The target is a DNA repair protein MmcB-related protein from Sphingomonadales.

Target sequence: MATSPACFEDGPLVAADVARGVARLLFRQDLVALCEVPLGNGRRADIMALDARGCITIVEIKCSRADLRGDAKWRDYLDYCDRFLWAVPAGFDLAPFEEEHFLPQVAGLIVADRYDAAILRDPAHRPLAGARRKTETLRFARRAAQRLLGSLDPGLAGLD

Starting binder sequence: QSERFESEEVREKFLEFLERTEPFFAERFDELVNDRGELDFSGKYGGILRVAYQYFLRLYRAQ

Co-folded model of the target and the binder:
């Protein structure tokens, strides 16, 4: 156990910090994002975003190498988006994302802090089937509206 | 702080990299470089810019 609290003021970025920066990046690209989005396959996307044309982007946040190496099912997200990107905090070792297991020709890369983010590698665009796009777009819209209602009326919060 | 580009070629290639991956930074490139022609990490985007530049250098050196 490290005994020094000296690094505490620099504080490691946590998943929520990365998500905040990523959401800002996505917003300036004319996408709107939701965090912690349940998918029809039982997985929960860290971030799902939608643009005006129905392009769905999923971003998965990794704040530690162990978390990255332990995620054997990350490819399950690929059936629910047109674009997939990894997002990591500044200082994260990017070398693992070049390994074939993590499909560097498919997955993009984002670096973020709690205020901003940048894309370092664009994802491949792999279009969803039309039926899946329609379903996921409707689910996204309903979830967004439900969460908005929950923020305005606490009695409706948490019902999604 | 700031970091000098290794060469004019590196500077040009970094801008091309940003034009492909993060046009937002490419459009503001003059704001990211100080009066001495160095990348300025002290600004609003400094931490992100440093990581982007380090990643770019890794790619540039690997060709």
């Amino acid at each position: 156990m490290a005994t020094s609290p000296a690094c505490f003021e620099d504080g490691p970025l946590v998943a929520a910090d990365v998500a905040r920066g990523v959401a800002r990046l996505l917003f300036r690209q004319d996408l709107v994002a939701l965090c912690e989005v349940p998918l029809g396959n039982g997985r929960r996307a860290d971030i799902m975003a939608l643009d005006a044309r129905g392009c769905i982007t999923i971003v998965e946040i990794k704040c530690s190498r162990a978390d990255l190496r332990g995620d054997a099912k990350w490819r399950d997200y690929l059936d629910y988006c047109d674009r997939f990107l990894w997002a990591v905090p500044a200082g994260f070792d990017l070398a693992p994302f070049e390994e074939e297991h993590f499909l560097p020709q498919v997955a993009g890369l984002i670096v973020a802090d709690r205020y901003d983010a940048a894309i370092l590698r664009d994802p491949a665009h792999r279009p969803l089937a039309g039926a899946r796009r329609k379903t996921e777009t409707l689910r996204f819209a309903r979830r967004a509206a439900q969460r908005l209602l929950g923020s305005l009326d606490p009695g409706l919060a948490g019902l999604d | 702080q700031s970091e000098r580009f290794e060469s004019e070629e590196v500077r040009e290639k970094f801008l091309e990299f940003l034009e492909r991956t993060e046009p937002f930074f490419a459009e503001r490139f003059d704001e990211l470089v100080n009066d001495r022609g160095e990348l300025d990490f002290s600004g609003k985007y400094g931490g992100i810019l440093r990581v982007a530049y380090q990643y770019f250098l890794r790619l540039y050196r690997a060709q």

All structures and binding effects described here are predicted by computation, not measured in a laboratory.

The first variant, with binder substitutions E22F and Y45R, is flagged as probably looser than the starting design. Both positions lie in loops. Originally, Glu22 forms a salt bridge with target Arg28 and a hydrogen bond to the target backbone at Ile119, while Tyr45 rests against target Asp116. Phenylalanine cannot supply those polar contacts, but the variant has no reliable modelled pose and neither substitution is isolated.

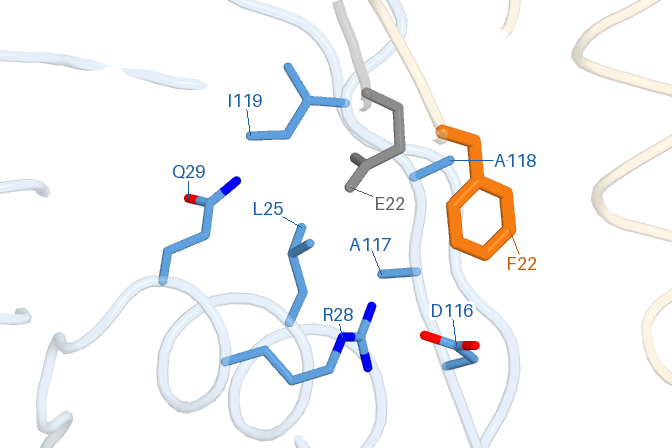
E22F near target Arg28, Ala118 and Ile119, with the old side chain gray, the new one orange and target residues blue. Each close-up shows one of several predicted models, with close polar atoms joined by dashes; the text goes by what most predictions agree on, which may be fewer bonds.

In a word, the prediction for E22F with F24Q is worse. Binder Phe24, in helix 2, had lain against target Arg28, and the variant cannot be placed with confidence. The recurrence of E22F suggests that a bulky nonpolar ring suits position 22 poorly, although it is never tested alone.

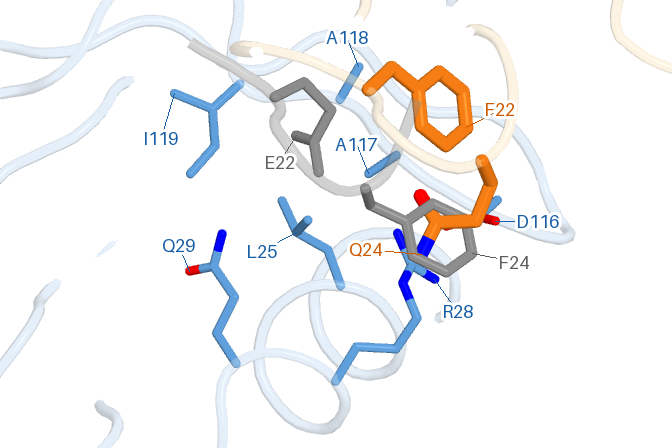
E22F and F24Q near target Leu25, Arg28, Gln29 and Ile119.

Our model estimates that F17Y boosts binding. In binder helix 1, Phe17 packs against target Leu120, whereas Tyr17 hydrogen-bonds to that residue's backbone. The added hydroxyl plausibly satisfies an exposed polar group on the target strand. Nearby, binder Thr21 shifts from target Leu120 to Ile119. This variant becomes the running best.

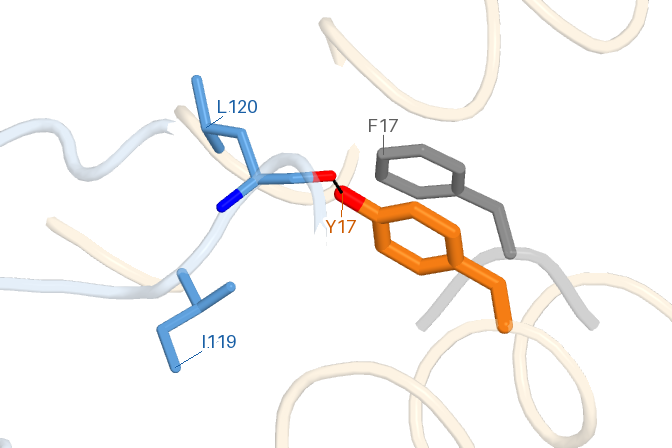
F17Y beside target Ile119 and Leu120.

I48F is flagged as probably far looser than the running best. Ile48, in binder helix 3, nestles against target Val111 to Asp113 and Asp116 to Ala118. No dependable pose emerges with phenylalanine, whose rigid ring may be too large for this site.

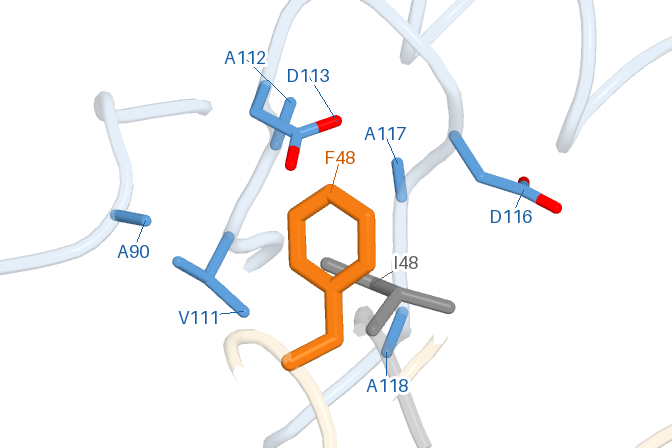
I48F among target Val111 to Asp113 and Asp116 to Ala118.

The one-word forecast for F24I with Y45R is worse. Binder Ile24 still touches target Arg28. Arg45 gains a salt bridge with target Asp116 and a hydrogen bond to the backbone of Ala117, but it also approaches the positive Arg28. That repulsion may offset the gains, as may the loss of binder Glu22's hydrogen bond to target Ile119. The two substitutions' effects cannot be separated.

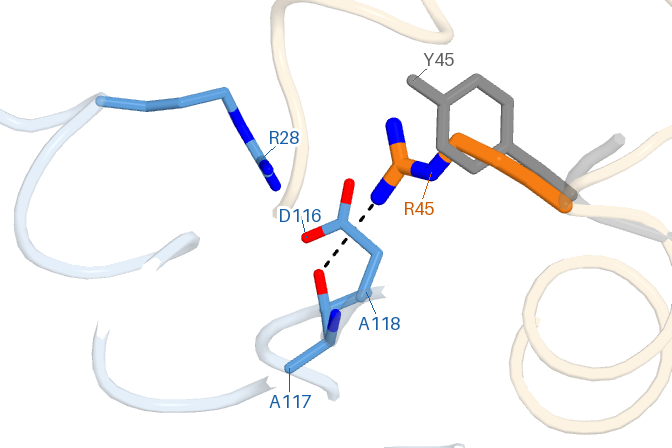
Y45R near target Arg28, Asp116 and Ala117, with the old binder laid onto the new pose.

Our model estimates that E22Q with I48L strengthens binding. Binder Gln22 gives up the salt bridge with target Arg28, and its hydrogen bond moves along the target backbone from Ile119 to Ala117. Leu48 keeps most of isoleucine's packing but leaves target Ala118. Neither substitution can be credited alone, and both join F17Y in the running best.

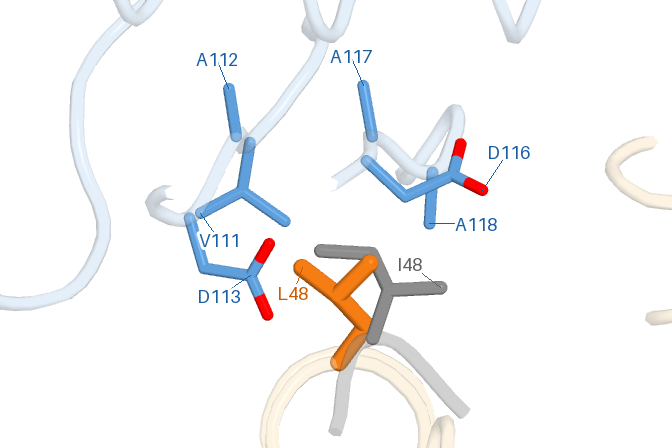
I48L among target Val111 to Asp113 and Asp116 to Ala118.

Q22D is flagged as probably indistinguishable from the running best. Aspartate restores the salt bridge with target Arg28 and the hydrogen bond to Ile119, but loses glutamine's contacts with Ala117 and Ala118. The exchange appears even, and the binder keeps Gln22.

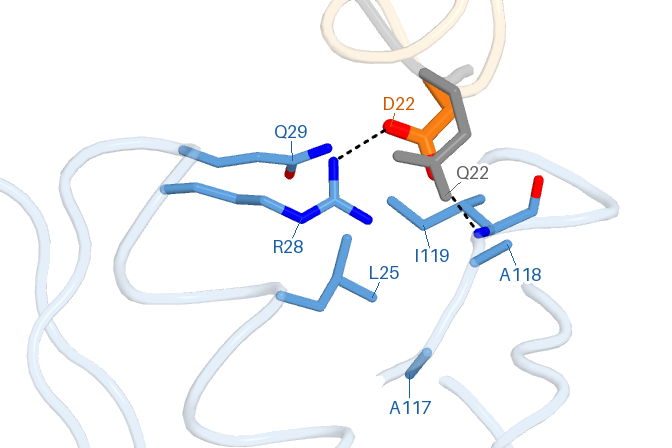
Q22D near target Arg28 and Ala117 to Ile119.

Summed up in a word, the expected effect of V51T is worse. In binder helix 3, both side chains contact target Val111 and Leu120. Threonine resembles valine in shape, so the likely cost is placing a hydroxyl against nonpolar neighbours. Val51 stays.

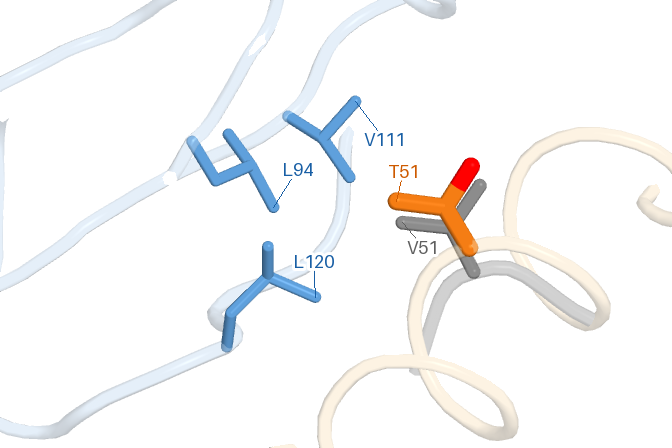
V51T beside target Leu94, Val111 and Leu120.

Our model estimates that L48S with Y55I greatly diminishes binding. Tyr55, also in binder helix 3, had hydrogen-bonded to target Glu98 and Arg121 and packed against Leu109, Leu120 and Arg121. Isoleucine lacks its ring and hydroxyl, while serine offers little of Leu48's nonpolar surface. Either loss could matter, and the variant's pose is too uncertain to interpret.

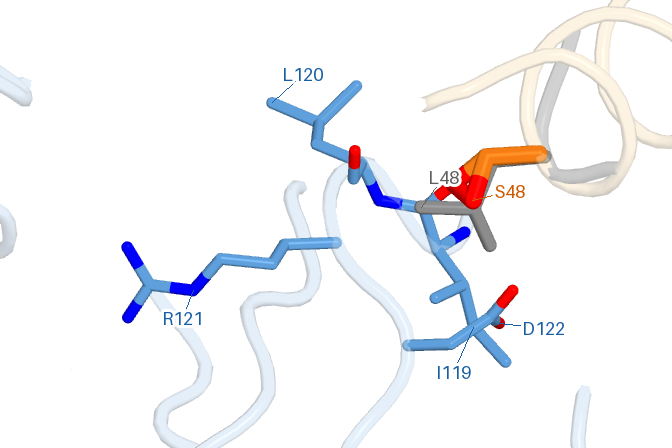
L48S with target Ile119 to Asp122, the old binder laid onto the new pose.

F41Y is flagged as probably no different from the running best and is not retained. Neither ring at this binder loop position makes steady contact with the target, which presumably leaves the hydroxyl little to contribute.

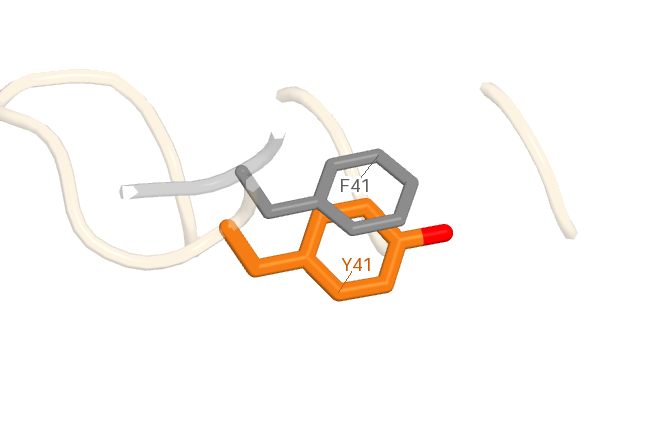
F41Y, with no target residue close enough to draw.

In a word, F24V with L48M is predicted to be neutral. Binder Val24 still meets target Arg28, and Met48 trades target Val111 for Ala118 while keeping the other contacts. A flexible nonpolar chain seems acceptable at position 48, at least in this pairing. Neither substitution is carried forward.

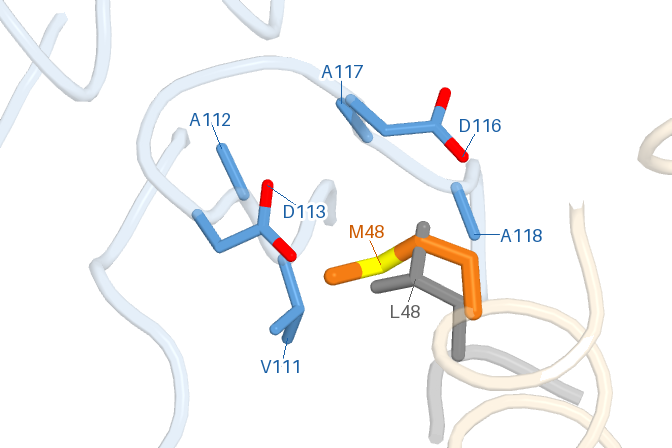
L48M among target Val111 to Asp113 and Asp116 to Ala118.

Our model estimates that the reversion Y17F sharply weakens binding. The hydrogen bond to the backbone of target Leu120 gives way to simple packing. Because only the hydroxyl is removed, the result supports the inference that this bond underlies the benefit of binder Tyr17, which is kept.

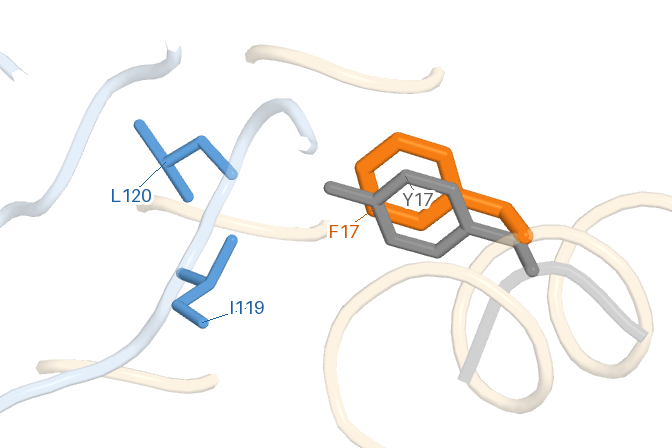
Y17F beside target Ile119 and Leu120.

L48K is flagged as probably much looser than the running best. Although binder Leu48 touches target Asp113 and Asp116, lysine yields no trustworthy pose. The site also includes target Val111, Ala112 and Ala117, and burying a charge there may cost more than the aspartates can repay.

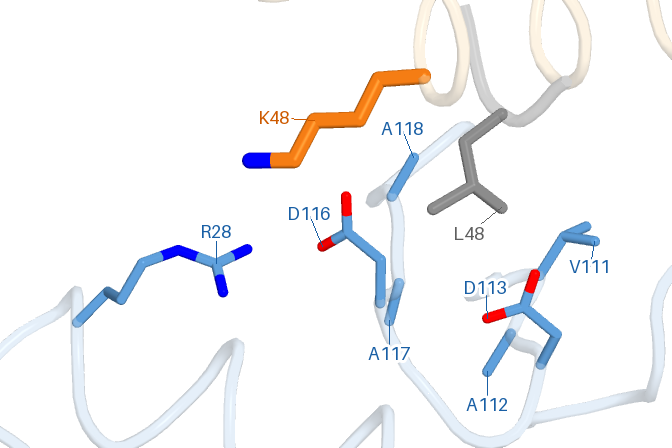
L48K near target Val111, Asp113 and Asp116.

The one-word prediction for Q22N is better. Shorter by a methylene, binder Asn22 hydrogen-bonds to the target backbone at Ile119 instead of Ala117 and packs against both Ala118 and Ile119. Aspartate also bonded to Ile119 without a gain, so the advantage may lie in combining that bond with close packing by an uncharged amide. Asn22 enters the running best.

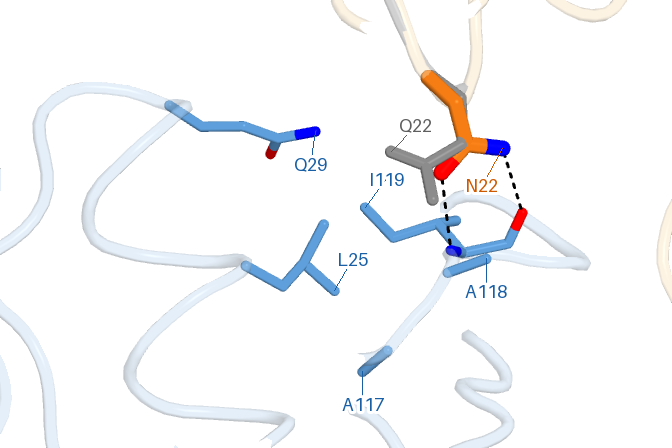
Q22N near target Ala117, Ala118 and Ile119.

Our model estimates that F41Y, now in the Asn22 background, leaves binding essentially unchanged. The loop position again has no lasting contact with the target, and the binder retains Phe41.

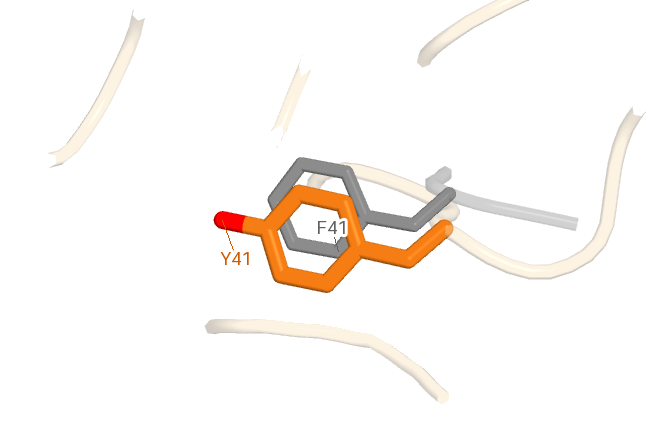
F41Y, with no target residue near enough to be shown.

R20E with Y45H is flagged as probably indistinguishable from the running best. In binder helix 1, Glu20 replaces a salt bridge to target Asp122 with a close approach of like charges. Binder His45 keeps the packing against target Asp116 and adds a hydrogen bond to it. The effects may cancel, or both may be small, and neither substitution is kept.

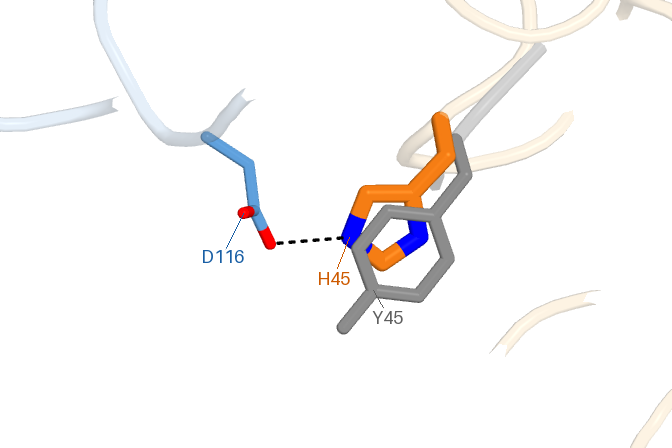
Y45H beside target Asp116.

The best design overall carries F17Y, E22N and I48L relative to the start and is predicted to bind far better, with a confidently modelled interface.

Final binder sequence: QSERFESEEVREKFLEYLERTNPFFAERFDELVNDRGELDFSGKYGGLLRVAYQYFLRLYRAQ

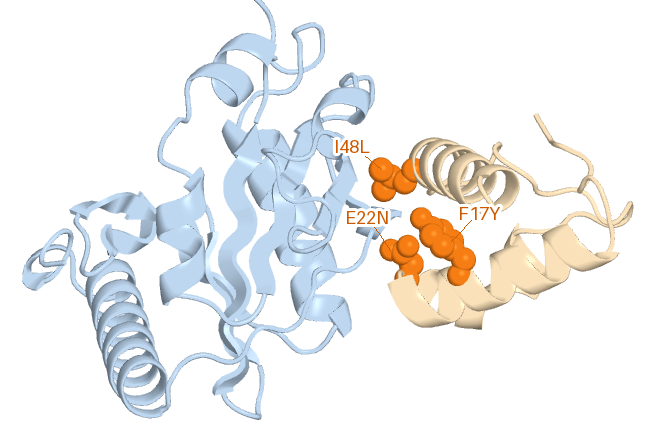
The final complex, with the target pale blue, the binder pale orange and the side chains that differ from the start as orange spheres.

The predictions favor a binder that hydrogen-bonds to the target backbone at Ile119 and Leu120 and covers the neighbouring nonpolar surface. The best-supported preference is tyrosine at binder position 17, whose hydroxyl is tested in both directions. Asparagine is favored at position 22, where a salt bridge to target Arg28 appears unnecessary. In helix 3, position 48 suits a medium-sized, nonaromatic hydrophobic residue such as leucine, and position 51 prefers valine to threonine.

Binder Tyr55 is worth keeping for its contacts with target Glu98, Leu120 and Arg121, although its contribution is not isolated. Binder Arg20, Thr21, Phe24, Phe25 and Tyr45 complete the modelled interface. Positions 20, 24 and 45 tolerate some paired substitutions, while a hydroxyl at position 41 adds nothing evident.

The predictions argue against removing the hydroxyl at binder position 17, placing phenylalanine or lysine at 48, or adding polarity at 51. On the weaker evidence of paired substitutions, they also disfavor phenylalanine at 22, arginine at 45 near target Arg28, and serine at 48 combined with isoleucine at 55.